Substitutions in an antibody Fv directed at a core-binding domain protein

The target was a core-binding (CB) domain-containing protein from Lachnospiraceae, or possibly one domain of it: MNNTQIPIDELYDQLTLILQEEKYAKSTIQLYQEHVKRIKKFMLANNITDYSSSVADQYYKKEVESRDYNYTTKRFFRTVIRRCCGILKL

The starting binder was an antibody Fv: VH: EVQLVQSGAEVKKPGESLKISCRGSGYTFTIQKIGWVRQMPGKGLEWMGIIDPGLDETRYSPSFQGQVTISADKSINTAYLQWSSLKASDTAMYYCARFNPKLRRGPAYYEYWGQGTLVTVSS VL: DIQMTQSPSSLSASVGDRVTITCRASQSVSNYLNWYQQKPGKTPKLLIYAASNLQSGVPSRFSGSGSGTDFTLTISSLQPEDFATYYCQQMTYSLPYSFGQGTKVEIK

This is the structural model for those sequences.
Amino acid sequence: MNNTQIPIDELYDQLTLILQEEKYAKSTIQLYQEHVKRIKKFMLANNITDYSSSVADQYYKKEVESRDYNYTTKRFFRTVIRRCCGILKL
Amino acid sequence: EVQLVQSGAEVKKPGESLKISCRGSGYTFTIQKIGWVRQMPGKGLEWMGIIDPGLDETRYSPSFQGQVTISADKSINTAYLQWSSLKASDTAMYYCARFNPKLRRGPAYYEYWGQGTLVTVSS
Amino acid sequence: DIQMTQSPSSLSASVGDRVTITCRASQSVSNYLNWYQQKPGKTPKLLIYAASNLQSGVPSRFSGSGSGTDFTLTISSLQPEDFATYYCQQMTYSLPYSFGQGTKVEIK
């Protein structure tokens, strides 16, 4: 198993599974899922096929840091990215 | 209890339209994907495509791209498979199945299946 | 597209026989391979997931093995209720999630 990268659709399914096991509310799971969809769109636009820590850094810098989001919103994006990178180490 | 209940058998003529349904219950419909599988008379299982109802994302097998439309209505927990113009070769059993990833870093699988919808297209 | 080829296409066996069904992928699918059983006139039923994991409620006479391109489903002692068609399916997140053509097991 390659633990440095993962297909984005596999990441999506694994995150969904983990949040369900942790008893997160349906609406919260959907928020995480929508954020992964944003990461997927970024990857497609940049011809990236697999998620990695490097991809996560590129995404955050280009699509989150560069935007006028408040602290709480940026904190949530970092939390989602941290959870996604945690899946790589499974 | 997770259940997938499909609409009843259909007898149609070539050229007619058709939309069959798969209603999910016993789970949160919008966080799991629904796949469609065709089985022609006396033949094996064929994967047609998959929809994520929460994200409105649909993916098709190349063999079925442009031949059918997969959709969902989240308000009634229902996925759909539809044809704009049926052909005799569309005569088959159609199953829906829930896509369920249970292993960390492993395959999903179809644990829950609908009962099937028989579609017969004949002159 | 990843092609899944099952062997044999059909077989006849007696109650108590050891039955082996193989599935070959056209390229590596790692352990992302599932096995299903379909009895005549019934919906498919999951037997084995991730090549070797027995689904809850499936009799222990069923087992799966293999990784990469070559996979095996084994029934250690065939029972009358095992008369069915068996399908492998790859689920590598590389679409389409193709099935093998099926193996029909008939009781001699």

The site was largely helical. It ran from an acidic patch (D9, E10, D13), past Y12 and a nonpolar stretch (L17, I18) beside E21, to a lysine-rich flank (K26, K37, K40). Binder residues are prefixed H: or L: for the heavy or light chain and numbered sequentially along each; target residues have no prefix. Each trial altered the parent, meaning the best design so far. All structures and effects on binding were computed predictions, plausible but unmeasured.

The first trial, H:F99L, replaced a CDR-H3 ring that lay against D13. Placed in the parent, it seemed highly unfavorable to predicted binding. No reliable complex emerged. Leucine may have been too small to support this part of the interface as the ring had.

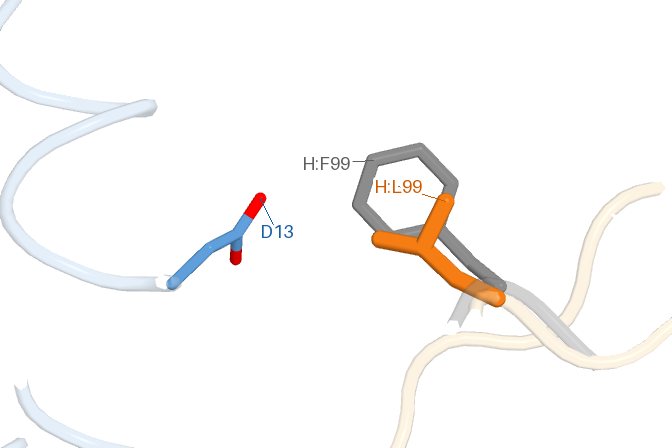
H:F99L laid onto the parent's pose near D13, with the old side chain gray, the new one orange and target residues blue. Throughout, dashed lines are the polar contacts of just the one model drawn; some don't hold up in repeat predictions, and the text doesn't count them.

H:D52G removed a CDR-H2 side chain that touched Y12 and hydrogen-bonded to it. In terms of modelled binding, this was neither a gain nor a loss. Glycine made no lasting contact, and H:Q32 lost its hydrogen bond to Q20, while L:Y93 reached P7. The aspartate apparently contributed little, perhaps because stripping water from its charge offset its bond.

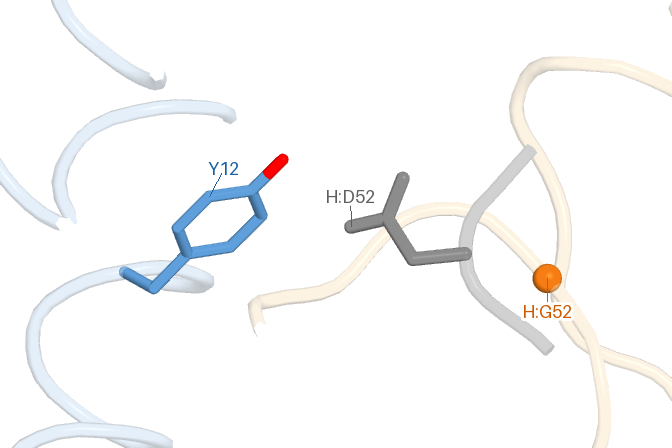
H:D52G beside Y12.

H:P101M changed a CDR-H3 proline that rested on D13. With methionine in the sequence, predicted affinity was higher. The longer side chain kept D13 and extended to L17, probably covering nonpolar surface beyond proline's reach, and L:Y93 gained contact with P7. This variant became the parent.

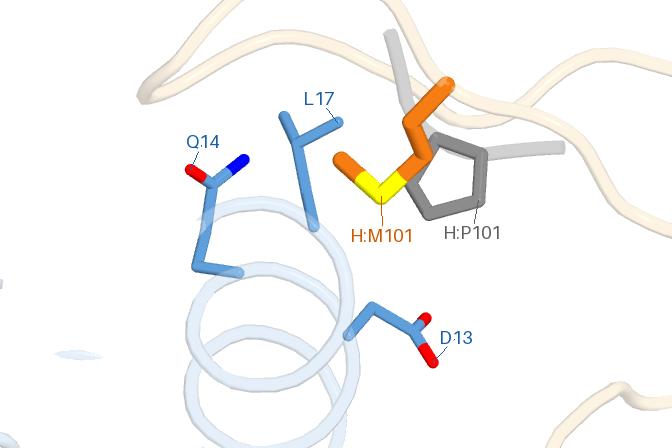
H:P101M with D13, Q14 and L17.

H:M101K put a charge where that methionine met D13 and L17. The substitution appeared inconsequential for predicted binding, and methionine stayed. Lysine touched both residues and Q14, while the loop's backbone hydrogen bonding to Q14 shifted from H:L103 and H:R105 to H:R104. A long, flexible chain, which both residues offered, seemed to matter more than its tip.

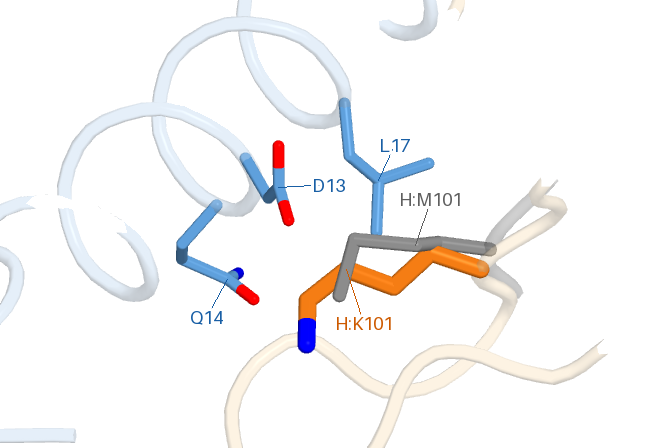
H:M101K with D13, Q14 and L17.

H:R104D reversed the charge of a CDR-H3 arginine that lay across I18 and L90 and formed a salt bridge with E21. For modelled binding, it was a long step backward. The variant could not be placed with confidence. Aspartate would presumably repel E21 and be too short to cover the nonpolar pair.

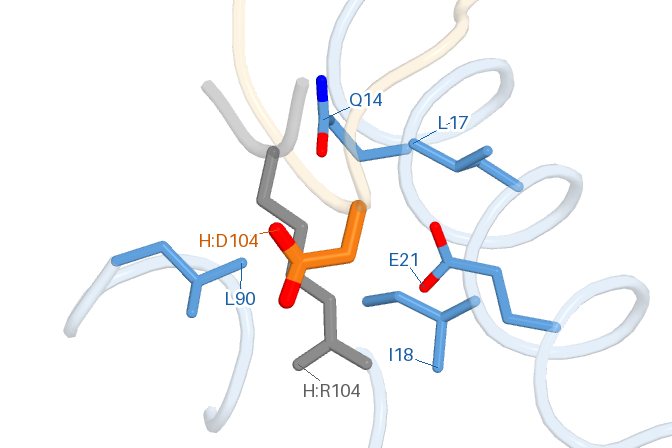
H:R104D laid onto the parent's pose near L17, I18, E21 and L90.

H:L55I exchanged isomers in CDR-H2, where leucine touched Y12 and K37 and made a backbone hydrogen bond to K37. Once isoleucine was present, expected affinity rose. It retained those interactions and also met Q33 and E34, although H:R105 left I6. Branching closer to the backbone may have suited the helix surface or steadied the loop. The substitution was carried forward.

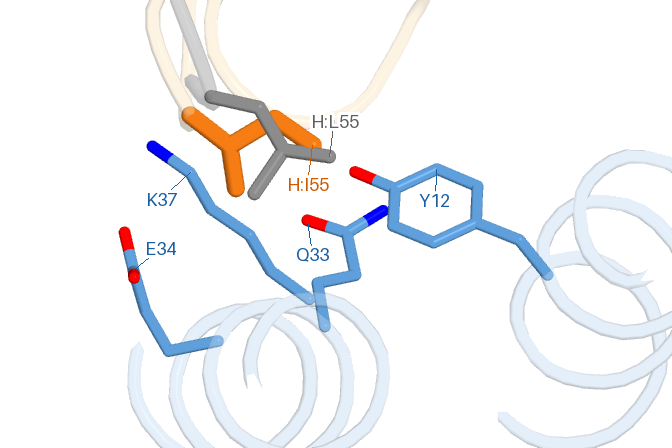
H:L55I among Y12, Q33, E34 and K37.

H:I31Q made a CDR-H1 position polar. The isoleucine had nestled among Q20, I29 and Q33, its backbone hydrogen-bonded to Q33. Glutamine seemed strongly unfavorable to computed binding. With no dependable structure to inspect, the likeliest explanation was that the spot beside I29 needed a compact hydrophobic group.

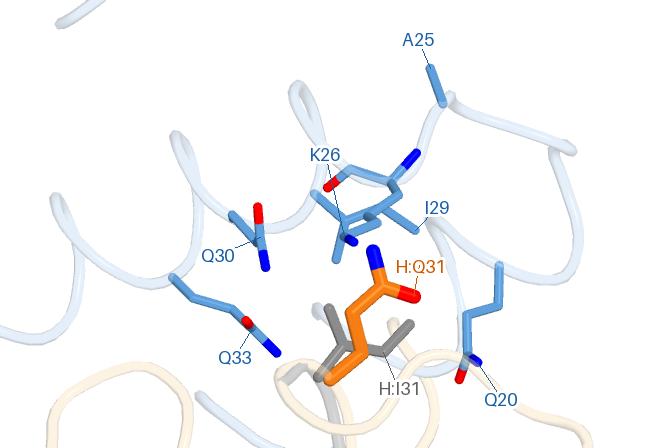
H:I31Q laid onto the parent's pose near Q20, I29 and Q33.

H:D52M returned to the aspartate that contacted and hydrogen-bonded to Y12. In terms of predicted binding, it improved on the parent and replaced it. Methionine lay against Y12 without the hydrogen bond, while H:E57 moved clear of the like-charged D9 and formed a salt bridge with K37. Since simply removing the aspartate had been neutral, the gain probably came from nonpolar contact with the ring, the new ion pair, or both.

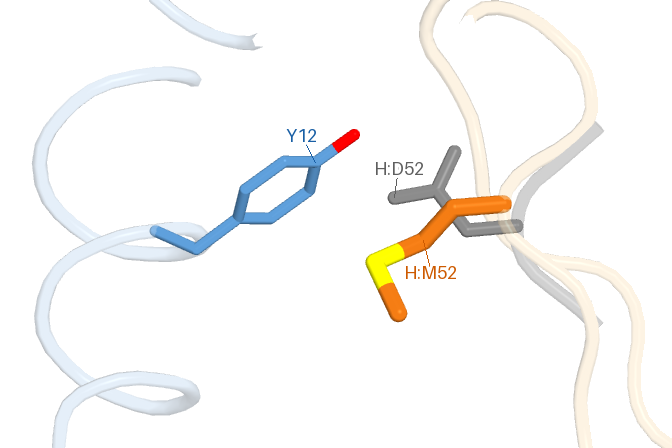
H:D52M beside Y12.

H:I55L restored leucine where isoleucine touched Y12, Q33, E34 and K37. With this reversion, predicted affinity was lower. Leucine reached the same residues and kept the backbone bond, so the added reach did not explain isoleucine's advantage. The H:E57 salt bridge to K37 was lost, however, suggesting that side-chain shape here influenced neighboring residues.

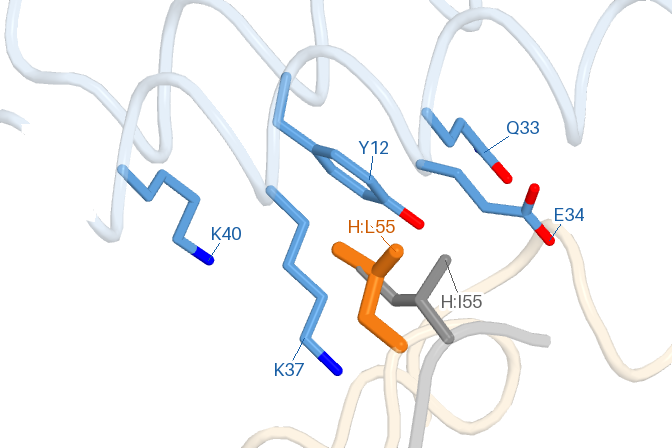
H:I55L among Y12, Q33, E34, K37 and K40.

H:T28D placed an acid where a CDR-H1 threonine touched K26. It appeared to make no real difference to modelled binding and was not kept. Aspartate still met K26 but formed no salt bridge, and H:I31 picked up Q30. Water may have screened the opposite charges at this edge of the site.

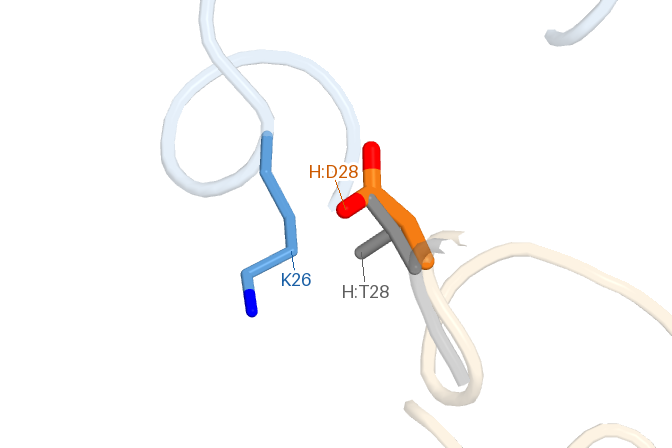
H:T28D beside K26.

H:K33R enlarged a CDR-H1 lysine that lay along Y12 and paired with D13. For predicted binding, this was a step back from the parent. Arginine bridged both D9 and D13, but neither it nor H:M52 touched Y12 any longer. H:E57 also lost its salt bridge and again approached D9. The additional ion pair apparently could not repay these disturbances.

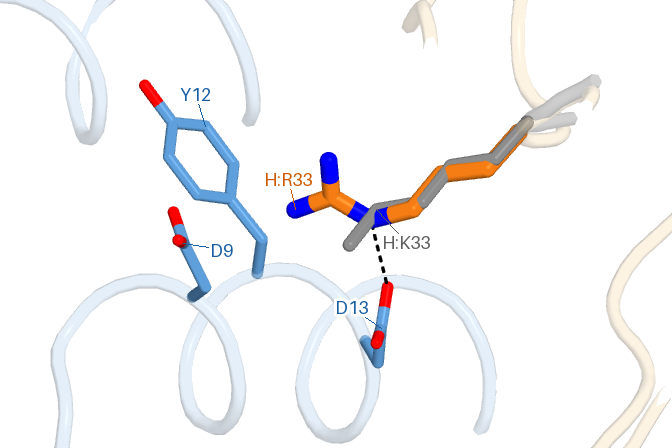
H:K33R with D9, Y12 and D13.

H:K33M removed the charge from the same lysine, which linked Y12 and D13. Once methionine was there, expected affinity fell steeply. No credible binding arrangement was found. As methionine resembles lysine's hydrocarbon stem, the missing positive partner for D13 was the probable cause.

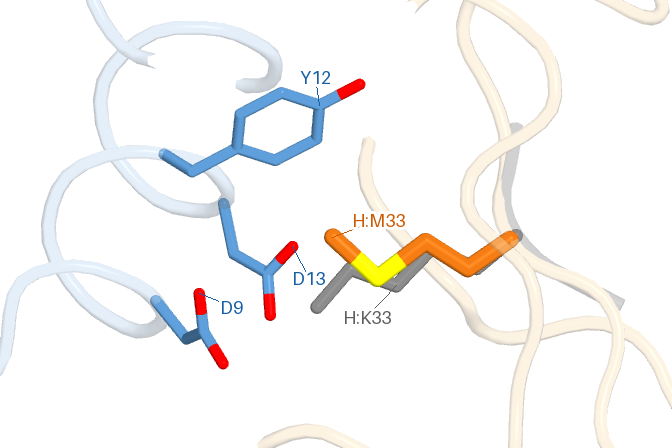
H:K33M laid onto the parent's pose near D9, Y12 and D13.

L:Y93M replaced a CDR-L3 tyrosine that spanned P7, D9, E10 and D13 and hydrogen-bonded to D13. It seemed very unfavorable to predicted binding. Methionine kept P7, D9 and E10 but lost D13 entirely. The H:E57 salt bridge, the H:L103 bond to Q14 and the H:R104 contact with L90 also disappeared, suggesting that tyrosine helped seat the whole Fv.

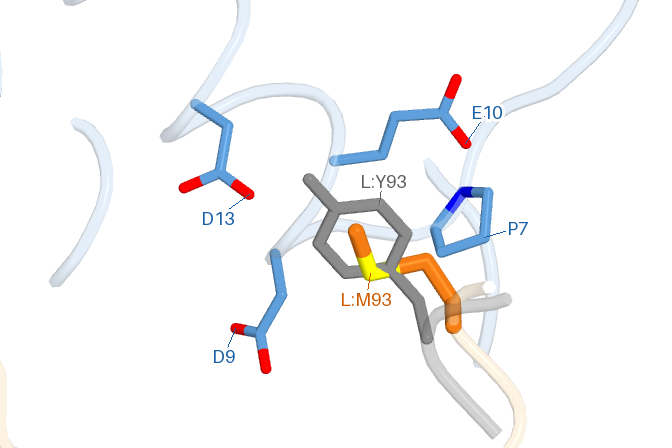
L:Y93M with P7, D9, E10 and D13.

H:R105K shortened a CDR-H3 arginine that touched I6 and L90 and bonded to Q14 through its backbone. Modelled binding neither gained nor lost appreciably, and arginine was retained. Lysine held only L90; backbone bonds from H:G54 to Q30 and H:L103 to Q14 also lapsed, as did the H:R104 contact with L90. The contacts did not explain why these losses cost so little.

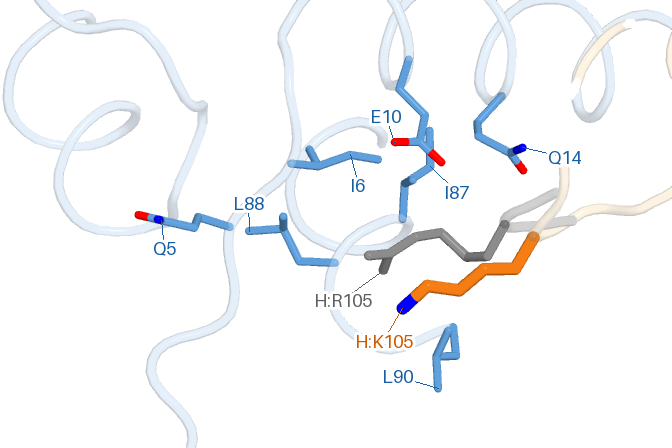
H:R105K near I6, E10, Q14 and L90.

L:Y93V put a small, branched residue in place of the tyrosine that stretched from P7 across D9 and E10 to D13. With valine in the sequence, predicted affinity was far lower. It reached only P7 and E10, while L:Y32 no longer rested against E10 and hydrogen bonds to Q14 and Q20 were lost. Like methionine, valine lacked the ring and hydroxyl that probably anchored this position to D13.

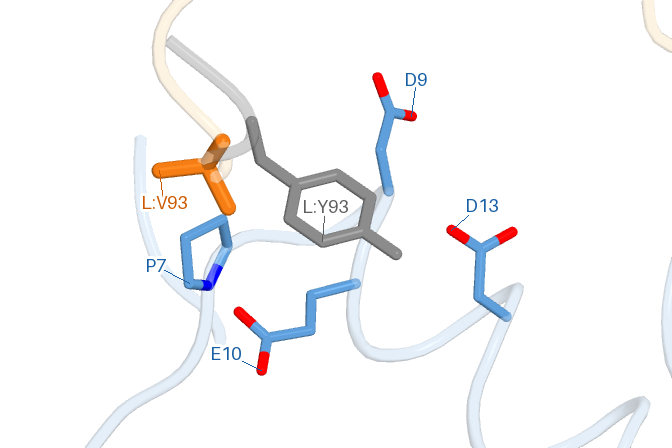
L:Y93V with P7, D9, E10 and D13.

The best design combined H:D52M/L55I/P101M and was predicted to bind far better than the starting Fv: VH: EVQLVQSGAEVKKPGESLKISCRGSGYTFTIQKIGWVRQMPGKGLEWMGIIMPGIDETRYSPSFQGQVTISADKSINTAYLQWSSLKASDTAMYYCARFNMKLRRGPAYYEYWGQGTLVTVSS VL: DIQMTQSPSSLSASVGDRVTITCRASQSVSNYLNWYQQKPGKTPKLLIYAASNLQSGVPSRFSGSGSGTDFTLTISSLQPEDFATYYCQQMTYSLPYSFGQGTKVEIK

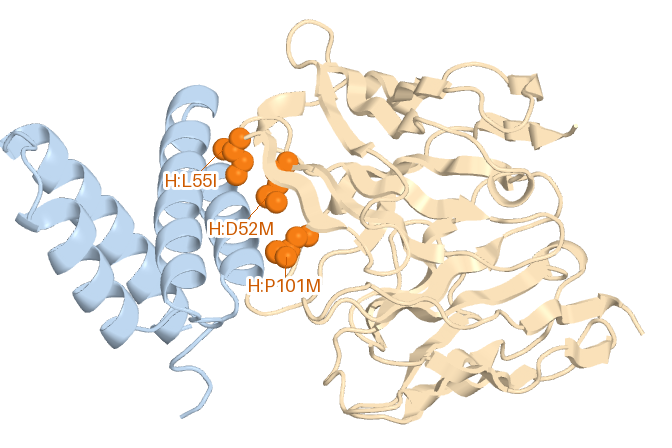
The final complex, with the target pale blue, the binder pale orange and side chains that differ from the start as orange spheres.

Against this target, the predictions favored surrounding D13 with a lysine at H:33, a phenylalanine at H:99 and a hydrogen-bonding tyrosine at L:93. They also favored hydrophobic isoleucine at H:31 beside I29, and a long, positive side chain at H:104 to cover I18 and L90 and pair with E21. The modelled gains came from fitting nonpolar surface: methionine at H:52 against Y12, isoleucine rather than leucine at H:55, and a long chain at H:101 reaching L17. Aspartate at H:28 and lysine at H:101 or H:105 were tolerated without benefit. The predictions argued against replacing the aromatic residues at D13 with aliphatic ones, neutralizing or enlarging H:K33, making H:31 polar, and placing an acid opposite E21.